Engineer: The target is the C-terminal domain-containing protein of the bacterial capsular polysaccharide assembly enzyme CapF: MFREPHDILEMELHSDERGRLNEVLRHIDHGIPSGGQLYVFTINPGFRRGDHYHTYKREWFTCVSGEAIVLVEDKEGNKKKILLSSEKPAVFYCGPYTSHALINKGDVEAVVVSYGSHQHDPDEPDTYAKFIEYGEDL

The starting binder is an 87-residue miniprotein: GPIFPGGDEDFSPEFYAAVERLQADLKRMSEDELVAAAEENKNDRQVLAAAVWAAGPRARRALETVKANNPGDRKLVRHVRTILKHA

Backbone model:
Amino acid sequence: MFREPHDILEMELHSDERGRLNEVLRHIDHGIPSGGQLYVFTINPGFRRGDHYHTYKREWFTCVSGEAIVLVEDKEGNKKKILLSSEKPAVFYCGPYTSHALINKGDVEAVVVSYGSHQHDPDEPDTYAKFIEYGEDL
Amino acid sequence: GPIFPGGDEDFSPEFYAAVERLQADLKRMSEDELVAAAEENKNDRQVLAAAVWAAGPRARRALETVKANNPGDRKLVRHVRTILKHA
Repeated sequence: MFREPHDILEMELHSDERGRLNEVLRHIDHGIPSGGQLYVFTINPGFRRGDHYHTYKREWFTCVSGEAIVLVEDKEGNKKKILLSSEKPAVFYCGPYTSHALINKGDVEAVVVSYGSHQHDPDEPDTYAKFIEYGEDL
Repeated sequence: GPIFPGGDEDFSPEFYAAVERLQADLKRMSEDELVAAAEENKNDRQVLAAAVWAAGPRARRALETVKANNPGDRKLVRHVRTILKHA
């Protein structure tokens, strides 16, 4: 189970001569809502995506190639940086009223797979702008 | 429009700056001032959500008041209920 307002679970990486495998979401064990949306996005080196929060949508992210730094801030102002690397697979959970951004400070493209609790509706995006500053430490 | 939900292509640097200024203003408001601001901006969910983010419990109470003051505005009641559900 993922904890509120955000959480991260490491996933076991299985490797052999054919390649690598790790699980992402176990709907029963992780309490994942049905009816959501699975999608993929990429982040080129030096770019960031996100910088927003949702009032009811939940999101799960995993990096399947490259790496990205997750910046997260809850509504109490607590900030955190979390590395999502394809070399050490993990799933990052972000709940409601928790702003988040993913930044590629590496030198190769980052590929991120995400599950959202709700399918996108352009008339009801539930997406609110919030830029997350962490200074030059990034 | 956005290519994907939650993509940052929908928000300009100027919009982010405007939201930060809005949140700073909302954070300084009393509960009564938040009621007035929310009633003036009933159809702007960006303003309503920003109030909850910036002012926490004061904004949640203010939005309950706005909802109670406008029971026949079913769209507003739905928006406030959605915004407060996980606040």

Where do they meet?

Analyst: Mostly on target loops, around Gly50 to Tyr56, Pro96 to Thr98 and Asp123 to Phe131, along with Glu73 to Lys75 and Ser99. The binder faces them with helices 1, 3 and 5 and its N-terminal loop. All structures and effects here come from computation, not experiment.

Engineer: The first step is Glu20Ile, in helix 1. What happens?

Analyst: Predicted affinity is essentially unchanged. Glu20 only grazes target Phe131, and isoleucine finds no steady partner. Binder Gln23 loses its hydrogen bond to target Lys130, apparently at little cost. The baseline, the best design so far, stays as it is.

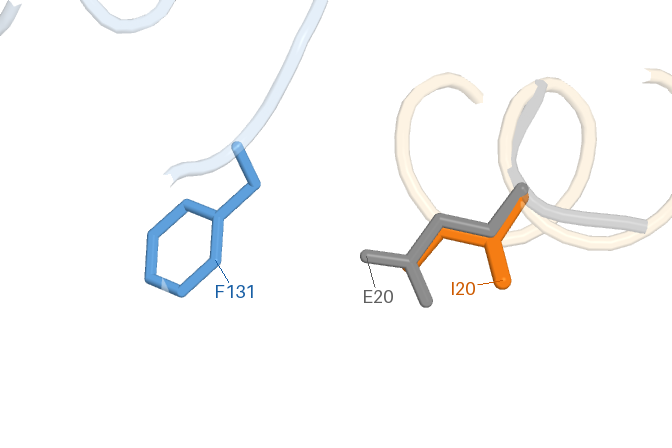
Glu20Ile near target Phe131, with the old side chain gray, the new one orange and target residues blue. Only one of the repeated predictions is pictured each time, with dashes for its possible hydrogen bonds; a bond that most other predictions lack is treated as absent in the text.

Engineer: What about Ala50Ser, in helix 3?

Analyst: It is predicted to stabilize the complex and joins the baseline. Both side chains merely brush target Tyr53, so the benefit seems indirect. Binder Val19 and Gln46 now pack against target Ala129, and Gln46 hydrogen-bonds to its backbone, although Gln23 loses its bond to target Lys130.

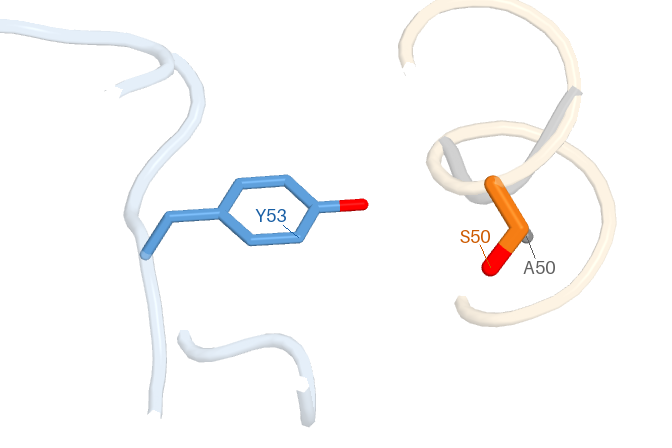
Ala50Ser beside target Tyr53.

Engineer: And Gln46Phe, on the same helix?

Analyst: Predicted affinity falls sharply. Glutamine lies against target Tyr128 and Ala129, bonding to the latter's backbone. A phenyl ring cannot make that bond and may be too bulky, but the modelled placement is too uncertain to show its contacts. Gln46 stays.

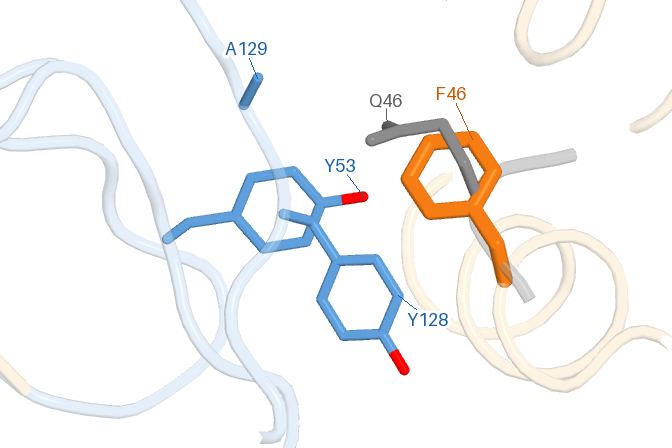
Gln46Phe with target Tyr53, Tyr128 and Ala129.

Engineer: How does Phe4Gly/Lys42Arg/His79Phe fare?

Analyst: It comes out behind in the prediction and is dropped. Phe79, in helix 5, gains packing on target Tyr128. Loop positions 4 and 42 have little or no target contact either way, though binder Ala87 leaves target Tyr97. Glycine may loosen the N-terminal loop, but the contacts single out no cause.

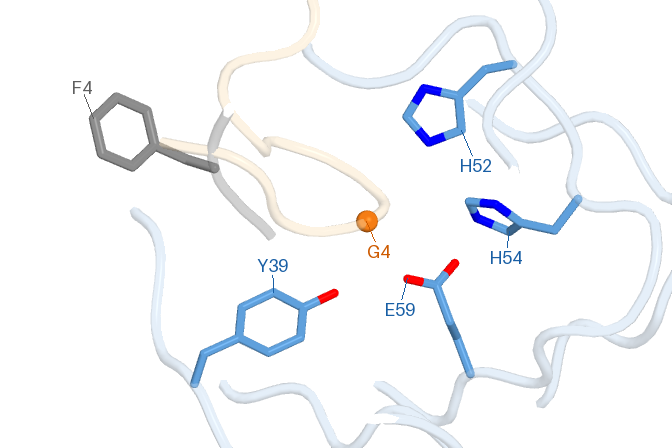
Phe4Gly near target Tyr39, His52, His54 and Glu59, with the old binder laid onto the new pose.

Engineer: What does Arg45Ser do in helix 3?

Analyst: Predicted affinity holds about level, so the baseline keeps arginine. Serine gives up the salt bridge to target Glu124 but still packs on target Tyr128. That charge pair seems dispensable here, perhaps because water competes for it.

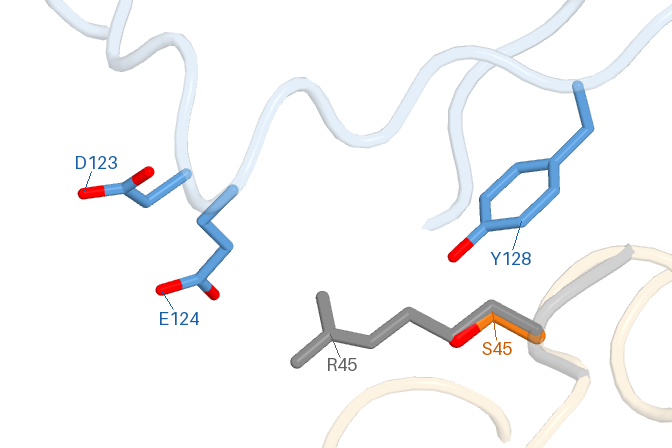
Arg45Ser with target Asp123, Glu124 and Tyr128.

Engineer: And Val80Ala, in helix 5?

Analyst: Predicted affinity is lower, and valine stays. Neither residue steadily touches the target, so contacts don't explain this. Valine may support the binder's own fold.

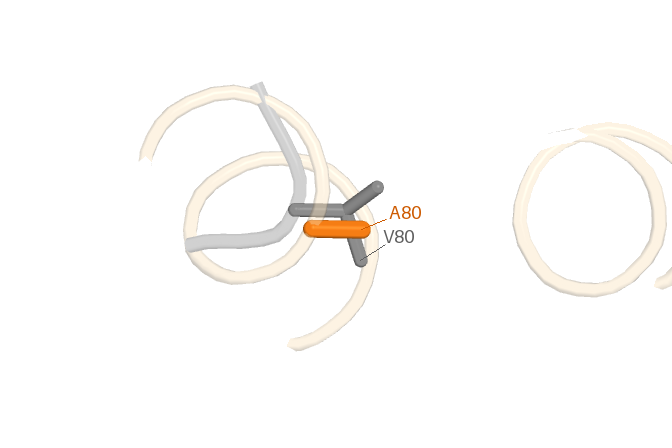
Val80Ala, with no target residue close enough to be drawn.

Engineer: What comes of Phe4Met/Asp8Pro/Tyr16Phe?

Analyst: The set is predicted to destabilize the complex and is discarded. In helix 1, Phe16 keeps tyrosine's packing but lacks the hydroxyl that bonds to the backbone of target Gly50 and Asp51. Pro8 loses a salt bridge to target Arg49, while position 4 still just skims target His120. Either polar loss could matter.

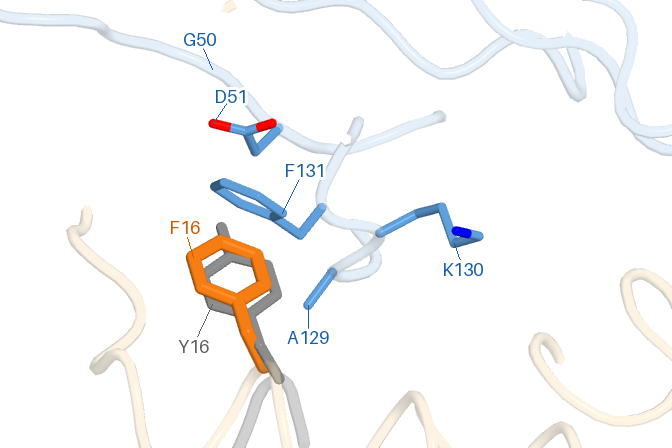
Tyr16Phe with target Gly50, Asp51, Ala129, Lys130 and Phe131.

Engineer: How about Tyr16Gln/Ser50Asp/Thr82Ile?

Analyst: That comes out far behind in the prediction, leaving the baseline intact. Tyr16 spans target Gly50, Asp51 and Ala129 to Phe131, whereas glutamine reaches only Phe131. Asp50 gains hydrogen bonds to target Tyr53, and position 82 packs on target Tyr56 as before. Losing the ring and its backbone bonds plausibly outweighs the gains, though the edits aren't separated.

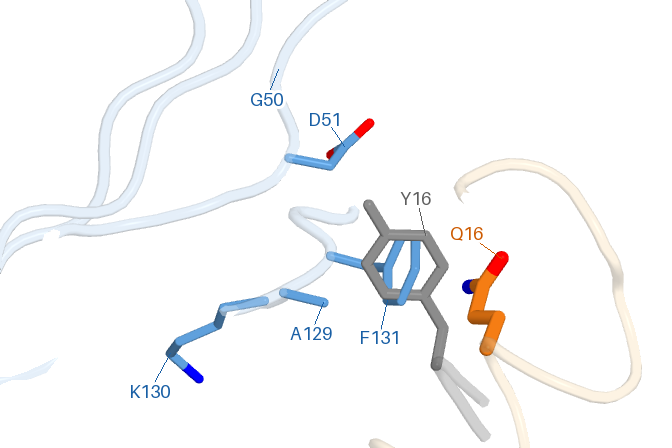
Tyr16Gln with target Gly50, Asp51, Ala129, Lys130 and Phe131.

Engineer: Next is Gly6Ala/Asp8Glu/Trp53Glu. What is the effect?

Analyst: Predicted affinity drops steeply, and none is kept. Binder Trp53, in helix 3, nestles among target Tyr53, Glu73, Asp74, Lys75, Tyr97, Ser99 and Lys130. Glutamate touches only Tyr53. The two loop edits preserve their contacts, including the bridge to target Arg49, so the vacated pocket is the likely cause.

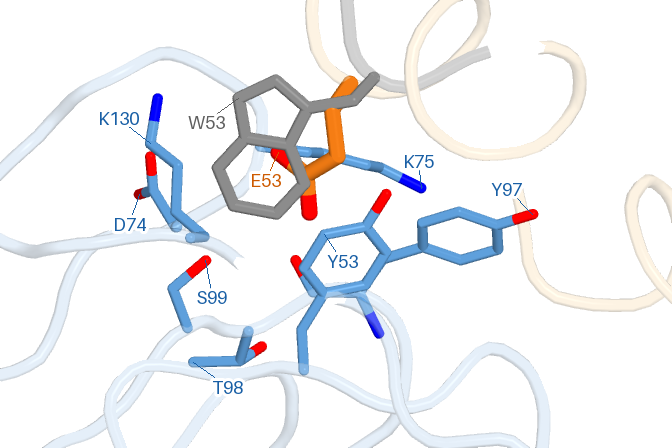
Trp53Glu with target Tyr53, Asp74, Lys75, Tyr97, Thr98, Ser99 and Lys130.

Engineer: And Phe4Ser/Asp8Ser/Phe11Lys, all in the N-terminal loop?

Analyst: Predicted affinity falls, so the baseline stands. Phe11 covers target Thr127 and Ala129, while lysine finds no lasting contact. Ser8 gives up the bridge to target Arg49, Ser4 remains peripheral, and binder Tyr16 loses its bond to target Gly50. The loop probably contributes both nonpolar cover and charge pairing.

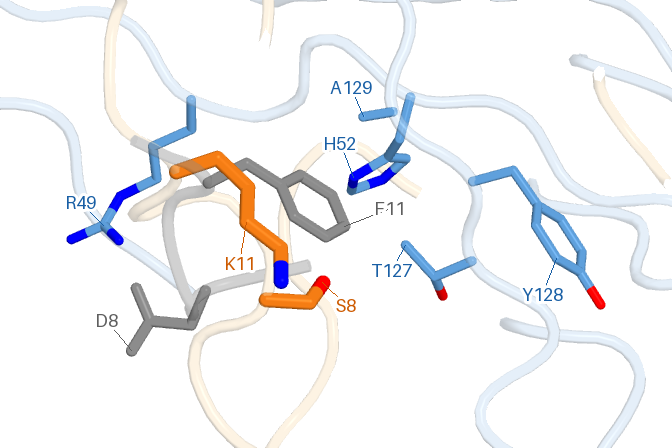
Phe11Lys and Asp8Ser with target Arg49, His52, Thr127, Tyr128 and Ala129.

Engineer: What about Lys75Arg/His79Phe/Ile83Leu, along helix 5?

Analyst: This comes out ahead in the prediction, and all three enter the baseline. Binder Lys75 and His79 have no steady target partners. Arg75, with its broad charged head, forms a salt bridge to target Glu124 and a hydrogen bond to the backbone of target Asp123. Phe79 packs on target Tyr128, and Leu83 trades a backbone bond to target Tyr97 for packing on that residue and Thr55. Binder Ala49 and His86 also gain hydrogen bonds. The credit belongs to the group, especially as His79Phe also appears in an earlier losing set.

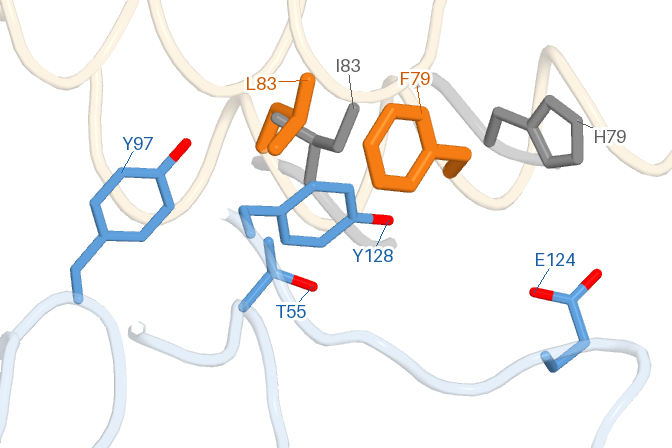
Ile83Leu and His79Phe with target Thr55, Tyr97, Glu124 and Tyr128.

Engineer: From there, what does Phe15Glu/Leu83Ile/His86Phe do?

Analyst: It is predicted to destabilize the complex severely and is set aside. Glu15, in helix 1, abandons phenylalanine's packing on target Ala129. Ile83 regains its backbone bond to target Tyr97 but stops packing there. Phe86 touches more of the target, yet loses histidine's hydrogen bonds to target Thr55 and Lys75. Binder Tyr16 and Gln46 each lose a bond too, so the damage looks distributed.

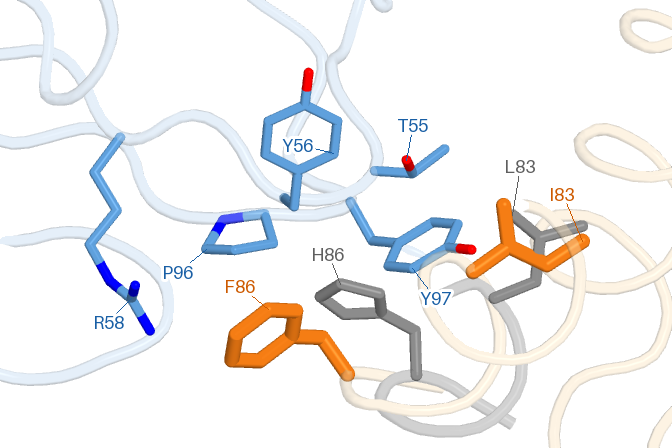
His86Phe and Leu83Ile with target Thr55, Tyr56, Arg58, Pro96 and Tyr97, the old binder laid onto the new pose.

Engineer: And Leu83His alone?

Analyst: Predicted affinity is much lower, so leucine stays. Histidine still packs on target Thr55 and Tyr97 and even hydrogen-bonds to Thr55. But binder Ala49, Trp53 and Thr82 each lose a contact, suggesting that a rigid, polar ring fits poorly and unsettles its neighbors.

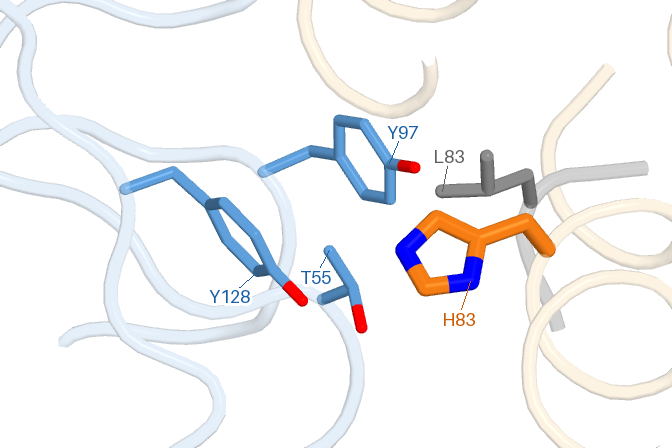
Leu83His with target Thr55, Tyr97 and Tyr128.

Engineer: How does Tyr16Arg/Arg75Phe/Phe79Ile turn out?

Analyst: Far behind in the prediction, and it is not adopted. Arg16 only grazes target Asp51, forfeiting tyrosine's packing and backbone bonds. Phe75 cannot pair with target Glu124, and Ile79 no longer reaches target Tyr128. Three contact points go together, so their shares are unknown.

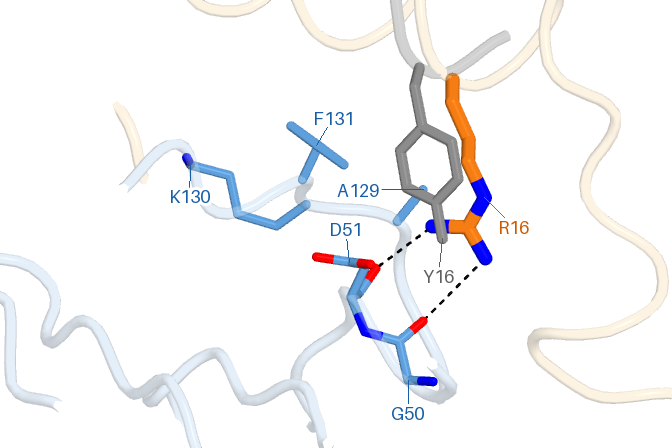
Tyr16Arg with target Gly50, Asp51, Ala129, Lys130 and Phe131.

Engineer: What about Trp53Tyr?

Analyst: Predicted affinity falls a long way, and tryptophan remains. Tyrosine adds hydrogen bonds to target Ser99 and the backbone of target Glu73, but packs against less of the pocket. Binder Gln46, Ala49 and Arg75 lose contacts as well. Together with the glutamate variant, this suggests the pocket needs the large double ring more than polar partners.

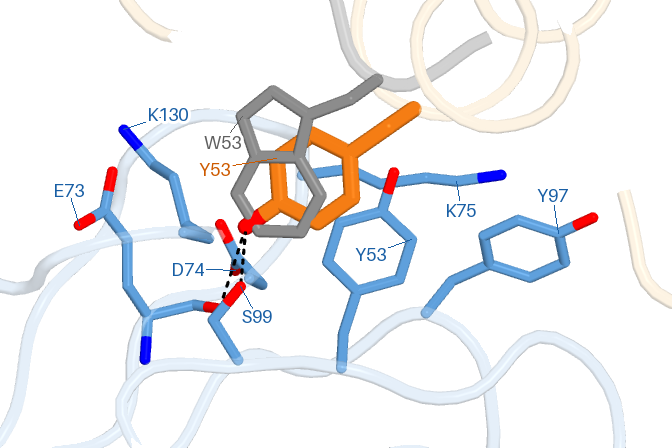
Trp53Tyr with target Tyr53, Glu73, Asp74, Lys75, Tyr97, Ser99 and Lys130.

Engineer: And Gly6Pro, in the N-terminal loop?

Analyst: The prediction shows no real difference, and the baseline keeps glycine. Neither residue holds a target contact, and the loop seems to tolerate the stiffer backbone.

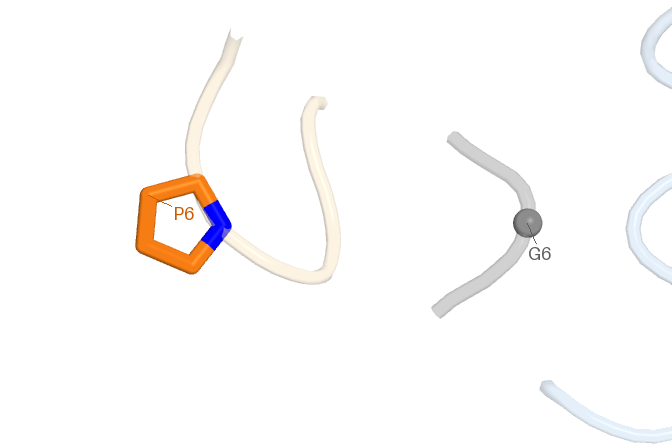
Gly6Pro, with the old binder laid onto the new pose and no target residue near enough to draw.

Engineer: What happens with Phe15Asn/Glu20His/Gln46His?

Analyst: Predicted affinity is lower, so these are left out. Asn15 loses the packing on target Ala129. His20 lacks the salt bridge that Glu20 makes to target Lys130 in this baseline. His46 keeps target Tyr128 but loses Ala129 and its backbone bond. All three loosen the hold on one target loop, which probably explains the result.

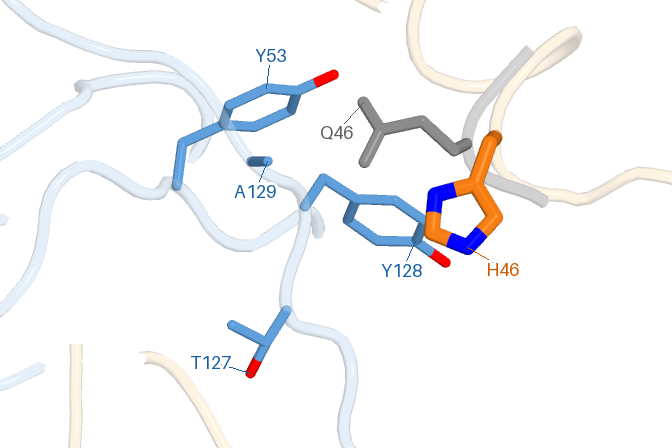
Gln46His with target Tyr53, Thr127, Tyr128 and Ala129.

Engineer: And Leu83Ala?

Analyst: It is predicted to destabilize the complex, and leucine is retained. Alanine hardly reaches target Tyr97 and leaves target Thr55, while binder Ala49 and His86 lose their hydrogen bonds to those two residues, respectively. Leucine's nonpolar bulk seems to seat this part of the interface.

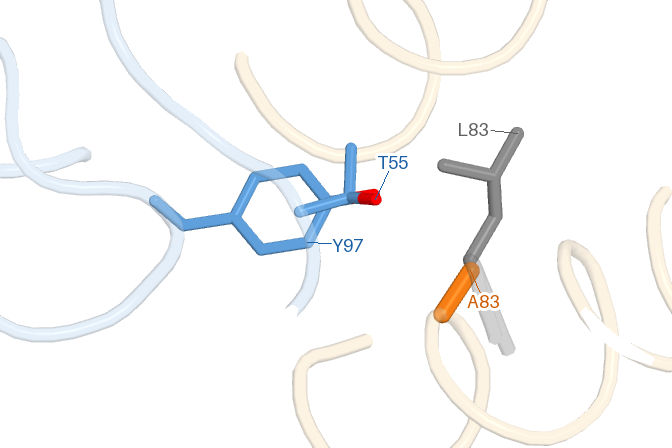
Leu83Ala with target Thr55 and Tyr97.

Engineer: What does Arg45Lys/Val52Ala/Phe79Leu give?

Analyst: It comes out far behind in the prediction and is rejected. Lys45 loses the bridge to target Glu124, though binder Arg78 picks one up. Both Lys45 and Leu79 only brush target Tyr128, and Ala52, in helix 3, pulls back from target Lys75 and Tyr97. Since Arg45Ser loses that bridge harmlessly in an earlier baseline, thinner packing is the likelier cause.

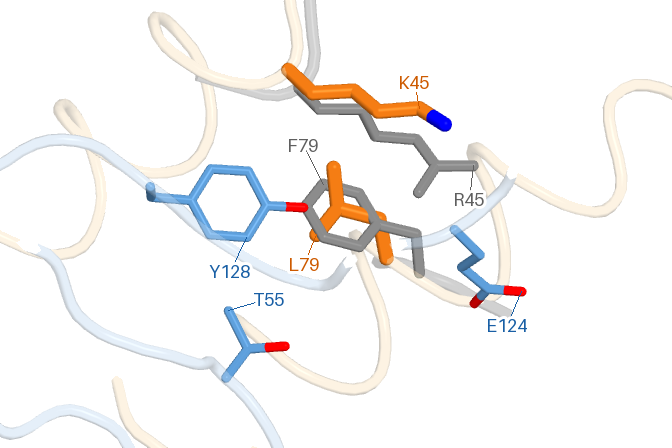
Arg45Lys and Phe79Leu with target Thr55, Glu124 and Tyr128.

Engineer: Which design is best overall?

Analyst: The one carrying Ala50Ser/Lys75Arg/His79Phe/Ile83Leu. Its predicted affinity is much higher than the starting binder's, and its interface is modelled with confidence.

Its sequence is: GPIFPGGDEDFSPEFYAAVERLQADLKRMSEDELVAAAEENKNDRQVLASAVWAAGPRARRALETVKANNPGDRRLVRFVRTLLKHA

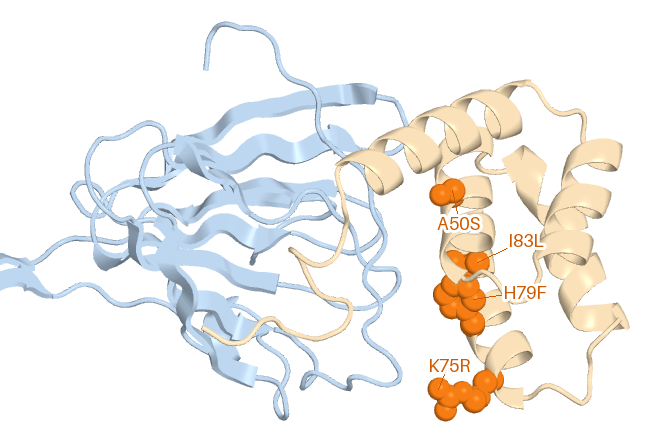
The final complex, with the target pale blue, the binder pale orange and side chains that differ from the start as orange spheres.

Engineer: So what does this target want from a binder?

Analyst: The predictions favor close-fitting aromatic and nonpolar side chains, backed by hydrogen bonds to the target's backbone. Single edits support tryptophan at binder position 53 for the pocket lined by target Tyr53, Lys75 and Tyr97, leucine at 83 against target Thr55 and Tyr97, and glutamine at 46 beside target Ala129. Serine at 50 and valine at 80 seem to help indirectly.

Grouped edits point, less directly, to binder Tyr16 bonding to target Gly50 and Asp51, phenylalanines at 11, 15 and 79 covering target Thr127 to Ala129, and Arg75 pairing with target Glu124. Binder Val52 beside target Tyr97 and His86 beside target Thr55 complete that picture.

Binder positions 6, 20 and 45 tolerate some change. The predictions argue against shrinking the packing residues, putting charges in place of the aromatic ones, placing phenylalanine at 46, or giving up a snug fit for an extra hydrogen bond.